# Designing a nanobody against molybdopterin synthase sulfur carrier subunit

The target is the molybdopterin synthase sulfur carrier subunit from Pseudomonadota.

Target sequence: MAKVVFTSGFARRYTGGVREFEVEAKNLRGVLKAMDALFPGLGAHLEEETTVAINGEYHETGYFQPVPPGAEVFFIPRIEGG

Starting nanobody, numbered sequentially along the chain: QVQLQESGGGLVQAGGSLRLSCAASGRTDSIKGMGWFRQAPGKEREFVAAITWEVIVKYDADSVKGRFAISRDNAKNTVYLQMNSLKPEDTAVYYCAAALSVAYLPLPERYDYWGQGTQVTVSS

Modelled complex:
Amino acid sequence: MAKVVFTSGFARRYTGGVREFEVEAKNLRGVLKAMDALFPGLGAHLEEETTVAINGEYHETGYFQPVPPGAEVFFIPRIEGG
Amino acid sequence: QVQLQESGGGLVQAGGSLRLSCAASGRTDSIKGMGWFRQAPGKEREFVAAITWEVIVKYDADSVKGRFAISRDNAKNTVYLQMNSLKPEDTAVYYCAAALSVAYLPLPERYDYWGQGTQVTVSS
Repeated sequence: MAKVVFTSGFARRYTGGVREFEVEAKNLRGVLKAMDALFPGLGAHLEEETTVAINGEYHETGYFQPVPPGAEVFFIPRIEGG
Repeated sequence: QVQLQESGGGLVQAGGSLRLSCAASGRTDSIKGMGWFRQAPGKEREFVAAITWEVIVKYDADSVKGRFAISRDNAKNTVYLQMNSLKPEDTAVYYCAAALSVAYLPLPERYDYWGQGTQVTVSS
């Protein structure tokens, strides 16, 4: 199980305010698919509006980034315009 | 079509623990997730925790974060709510609910079946 975490603002907007989820997934694609099933459309928002940190290490790469068991997957909103 | 039976409620002192169970029977093959809600006297029903079946996802309300844990028996359509560090504020009737889809499970209207509830009373 991975621990998926959102910022407070992102959660209020997209997940009904729930910031933390335990998700059965082996890679980032699995996490995105699971979150999209729970909140239709969220997968696209995560891809378009966030960067991701896995156990504190930032990744901008695609769906196949491994998520080790017990990893923390933190989706952080990107600053637009930058 | 689907019947839900809660058990494990009761009276417990503050700081104590209880484990609630919810067994699903009937046409359970269509269940995609289950959740726990609670309702204290004079208050609206409040989301507590949810778990899904196909791609397991677990999550809970901020008010119980770190104290309650939802889990499922893989061999049965039974979910549990482990309740630790109980406070008088946790006193409520706890309801189990089952959903035929996994979308938006913190919302009670997304659940198709409900149990009768079990009373949890936490004394100081």

All structures and binding effects described here are computed predictions, not measurements.

## CDR3 and the surface around target L38

The first candidate carries V102F in CDR3, and predicted affinity decreases sharply. The original valine rests against the target's helical residues A37 and L38, whereas phenylalanine keeps only A37. New contacts from binder V55 to target A34 and binder P106 to target V18 do not compensate. The ring may be too bulky for this spot. The starting design remains the template, meaning the best design so far, on which the next candidate is built.

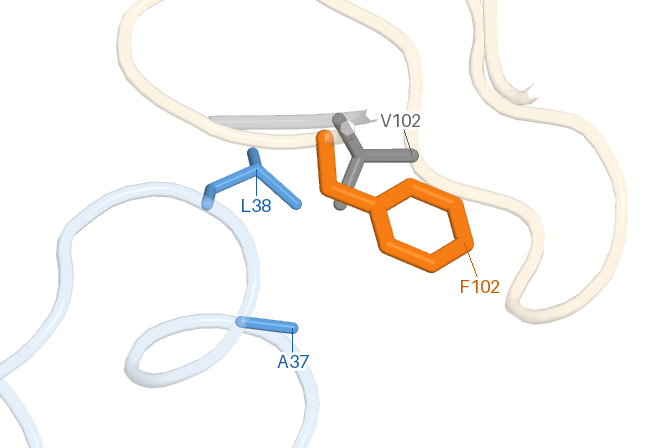
V102F beside target A37 and L38, with the old side chain gray, the new one orange and target residues blue. Only one of the repeated predictions is pictured each time, with dashes for its possible hydrogen bonds; the text counts only contacts that most of the models share.

With P106N, also in CDR3, predicted affinity increases. Proline only grazes target V18, while asparagine lightly brushes target T15, G16 and F39. Binder V102 also loses its contact with target L38. Such faint contacts hardly explain the gain, though removing proline may let the loop settle more comfortably. P106N enters the template.

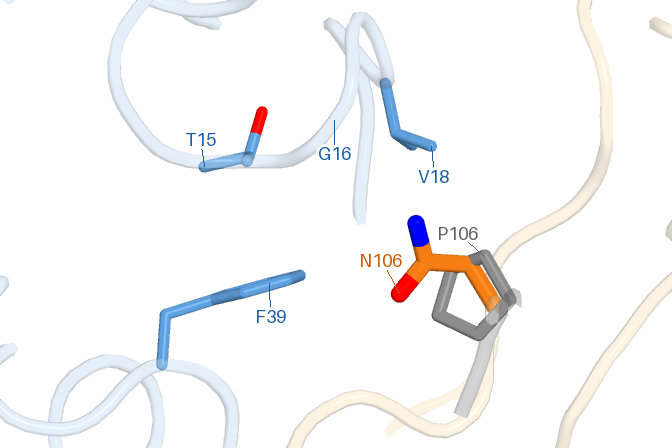
P106N with target T15, G16, V18 and F39.

## CDR2 along the target strand, and positions in CDR3

Combining V57N/V102I brings a large decrease in predicted affinity. In the template, V57 of CDR2 sits against target F21, V23 and L38, and binder V102 meets target A37. The candidate cannot be placed reliably on the target, so its contacts are unknown. A polar amide probably suits that hydrophobic patch poorly, but the two substitutions cannot be judged separately. Neither is kept.

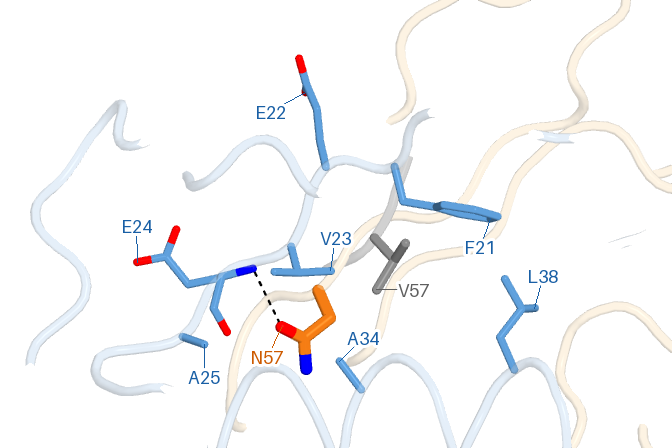
V57N with nearby target residues, including F21, V23 and L38.

K58R in CDR2 leaves predicted affinity essentially unchanged. Both residues form a backbone-to-backbone hydrogen bond with E22 in the target's strand, and arginine adds packing and a salt bridge to that glutamate. The cost of removing water from the charges may offset their attraction. The template keeps lysine.

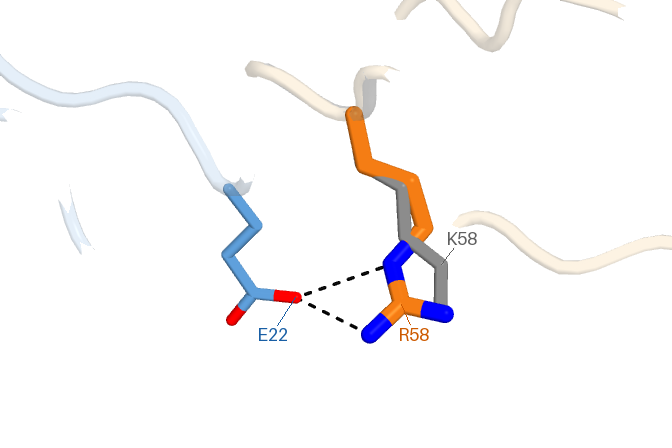
K58R next to target E22.

The neighboring substitution Y59R decreases predicted affinity steeply. Tyrosine lies across target V18, F21 and L38, while the arginine variant has no dependable modelled placement. Putting a charge where an aromatic ring covers nonpolar side chains is a likely cause, and Y59 stays.

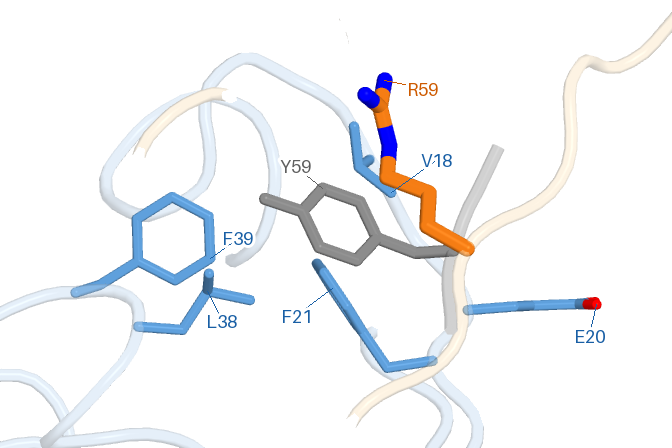
Y59R with target V18, E20, F21, L38 and F39.

For L100D in CDR3, predicted affinity stays about level. Neither leucine nor aspartate touches the target consistently, which may be why such a large chemical change is tolerated. The substitution is not carried forward.

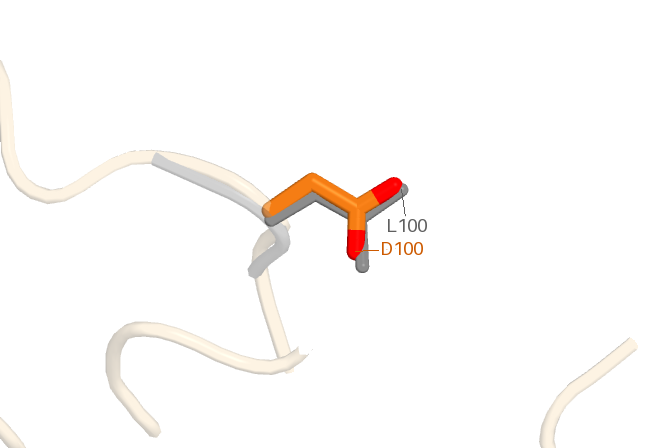
L100D, with no target residue near enough to be drawn.

Back in CDR2, V57T makes little difference to predicted affinity. Threonine retains valine's contacts with target V23 and L38 but loses F21, and binder I56 gives up one hydrogen bond to target E24. Threonine branches like valine, so its shape probably preserves enough of the fit despite the hydroxyl. The template retains valine.

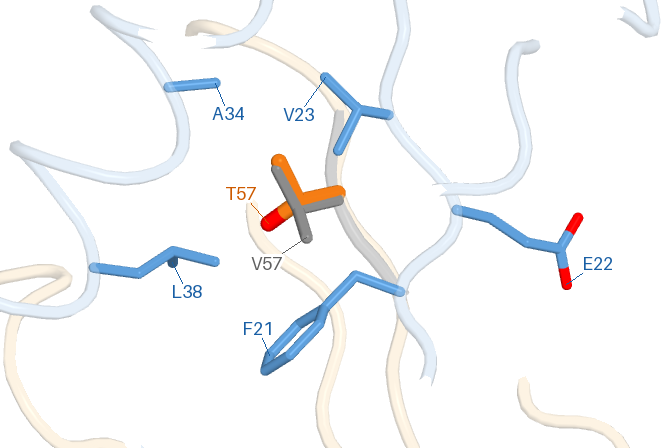
V57T among target F21, E22, V23, A34 and L38.

## The target loop at F39 and P40, and the CDR2 contacts

The next candidate pairs K58T/Y104F, and predicted affinity decreases greatly. Threonine keeps the backbone hydrogen bond to target E22. In CDR3, phenylalanine reproduces tyrosine's backbone bond to target L38 and its packing against target F39 and P40. These contacts do not explain the loss, which could stem from either substitution or both. The pair is discarded.

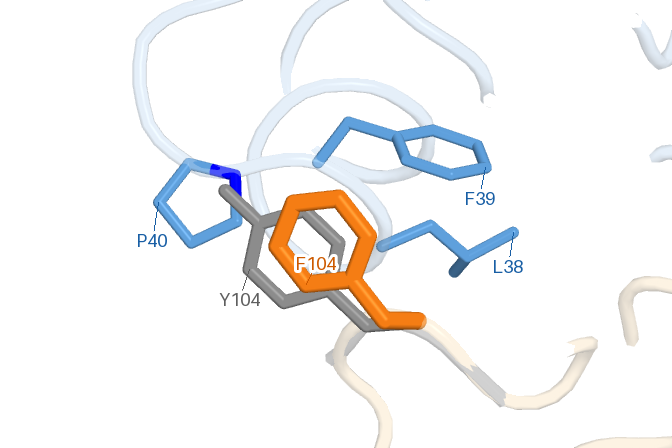
Y104F beside target L38, F39 and P40.

With I56W/Y104I, predicted affinity decreases. In CDR2, tryptophan still lies against target E24 but loses isoleucine's contact with target M1 and one of two hydrogen bonds to E24. At binder position 104, isoleucine holds target L38 and F39 but no longer reaches P40. Binder V55 gains a contact with target A34. Reduced packing at either substituted site could be responsible, and the template is unchanged.

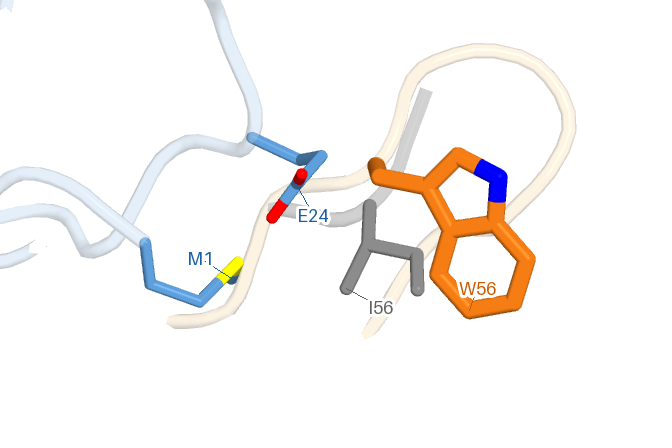
I56W with target M1 and E24.

V55A shortens a CDR2 side chain, and predicted affinity holds roughly steady. Valine and alanine both merely skim target E24 and A34, so the trimmed methyl groups probably contribute little. Binder I56 loses one hydrogen bond to target E24 without evident cost. Alanine is not adopted.

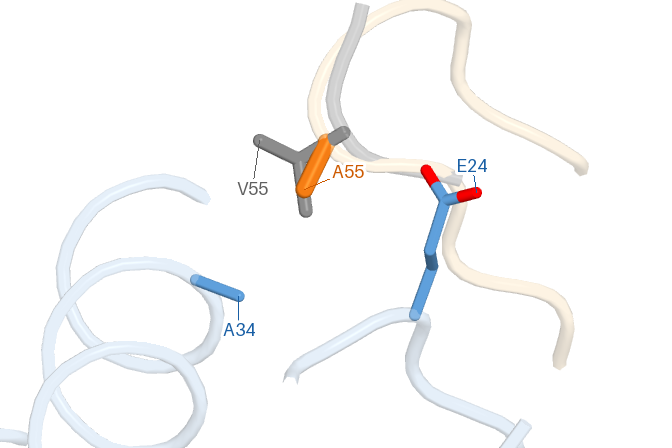
V55A near target E24 and A34.

Y59L decreases predicted affinity. Leucine keeps target F21 and L38 but misses V18, and binder V57 loses target L38. Binder framework residue K65 also comes close to the similarly charged target R19. Although binder L105 and N106 gain packing against target L38 and F39 respectively, the result suggests that hydrophobicity alone cannot replace tyrosine's broad ring. Y59 remains.

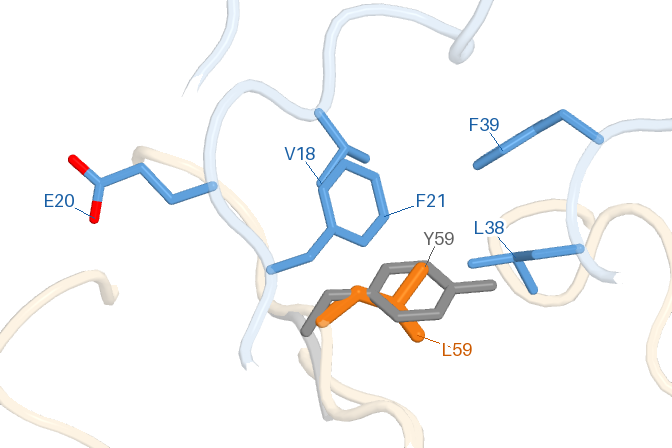
Y59L with target V18, E20, F21, L38 and F39.

When K58R/R110G are introduced together, predicted affinity increases. R58 again adds packing and a salt bridge to its backbone bond with target E22, and binder N106 now rests against target F39. Position 110 in CDR3 makes no lasting target contact as either arginine or glycine. Since K58R alone is neutral on the same template, R110G appears to matter, by itself or together with R58, perhaps through loop flexibility or charge. Both join the template.

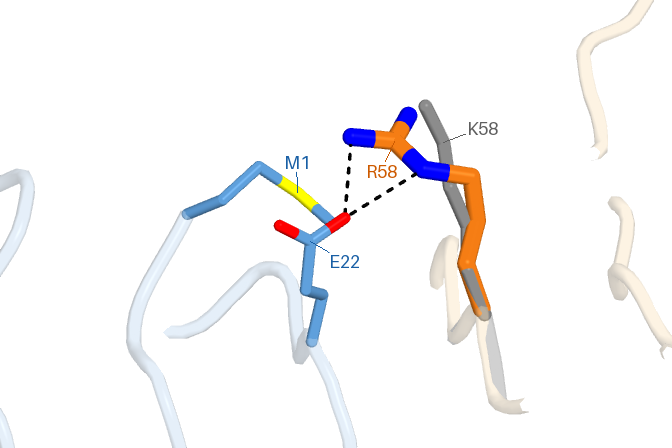
K58R with target M1 and E22.

I56G removes a CDR2 side chain, and a large decrease in predicted affinity follows. Isoleucine packs against target M1 and E24 and hydrogen-bonds to E24. Glycine keeps none of this and only glances off target E48, suggesting that the binder has shifted. The isoleucine side chain may help hold the backbone in position for pairing, and it is retained.

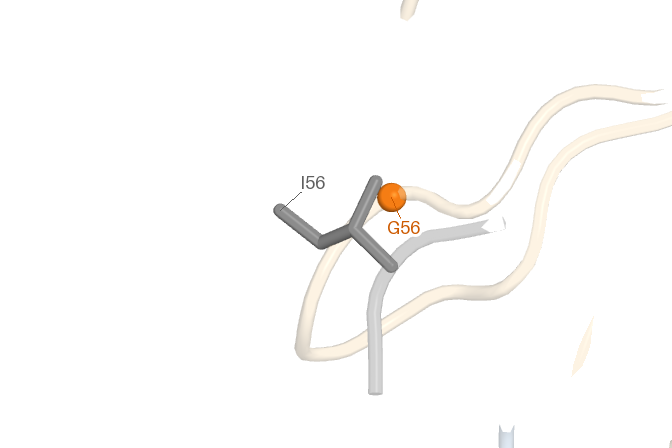
I56G, with the previous binder overlaid on the new pose and no target residue near enough to be drawn.

## Around the target helix and adjoining loop

The CDR3 pair A103P/Y104F produces a decrease in predicted affinity. Proline touches target P40 as alanine does, and phenylalanine preserves the interactions with target L38, F39 and P40, so the contacts offer no explanation. Both candidates containing Y104F lose ground, hinting that the tyrosine hydroxyl matters, but neither isolates it. The template stays as it is.

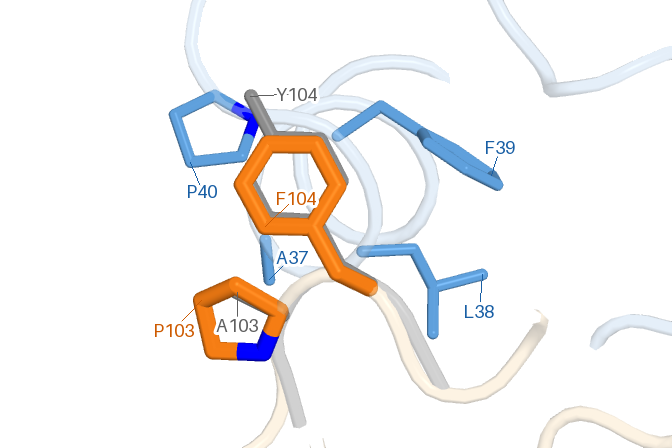
A103P/Y104F beside target A37, L38, F39 and P40.

V55P in CDR2 increases predicted affinity. In the current template, valine leans on target E24, whereas proline meets A34 and A37 on the target helix. Binder I56 loses one hydrogen bond to target E24. Alanine brought no gain here, so the benefit plausibly comes from proline's ring fitting against two small nonpolar side chains, or from a stiffer backbone. V55P is carried forward.

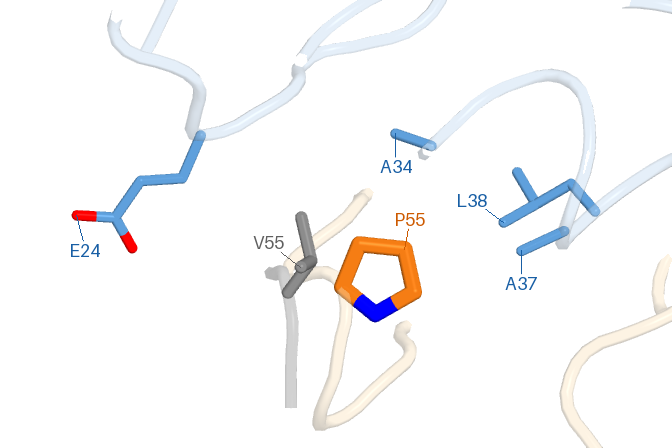
V55P with target E24, A34, A37 and L38.

For Y59H/A103V, predicted affinity decreases. Histidine keeps target V18 and F21 but loses L38, while valine, like alanine, contacts target P40. Binder P55 loses target A37, although binder I56 regains its hydrogen bond to target E24 and binder V102 reaches target L38. The smaller, more polar ring may cover the hydrophobic patch less well, but A103V could also contribute. Neither is kept.

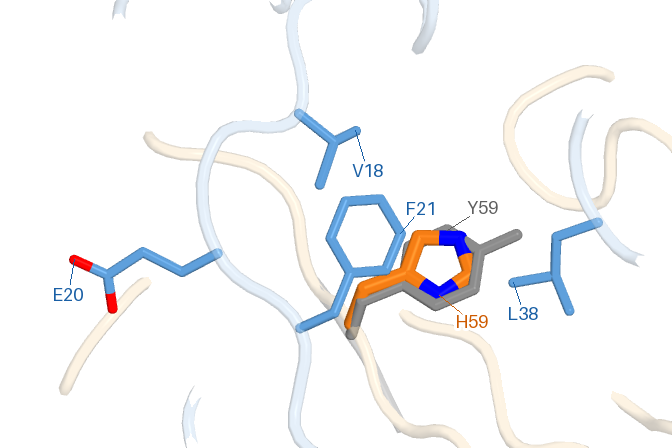
Y59H among target V18, E20, F21 and L38.

## The whole interface

The best design overall carries V55P/K58R/P106N/R110G. Its predicted affinity is far higher than that of the starting nanobody, and its interface is modelled with confidence.

Final sequence: QVQLQESGGGLVQAGGSLRLSCAASGRTDSIKGMGWFRQAPGKEREFVAAITWEPIVRYDADSVKGRFAISRDNAKNTVYLQMNSLKPEDTAVYYCAAALSVAYLNLPEGYDYWGQGTQVTVSS

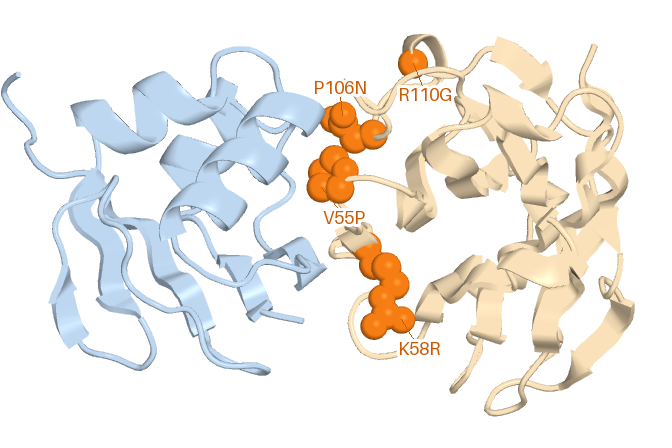
The final complex, with the target pale blue, the binder pale orange and side chains that differ from the start as orange spheres.

The predictions favor a binder whose CDR2 pairs with the target strand, through backbone hydrogen bonds from I56 to target E24 and from R58 to target E22. Around that pairing they favor well-fitted nonpolar surfaces: proline at 55 against the target helix, isoleucine at 56, a small branched residue such as valine or threonine at 57, and tyrosine at 59 spanning target V18, F21 and L38. Salt bridges join binder R58 to target E22 and binder K65 to target E20, although adding the first alone brings no predicted gain.

In CDR3, the favored arrangement keeps compact V102 and A103 against target A37 and P40 respectively, with binder Y104 bonded to the backbone of target L38 and covering F39 and P40. Asparagine is preferred to proline at binder position 106, and glycine at 110 is favored in combination with R58.

The predictions argue against a bulky ring at binder position 102, glycine at 56, and arginine or leucine at 59. Asparagine at 57 and replacements for Y104 also look risky, though that evidence comes only from paired substitutions.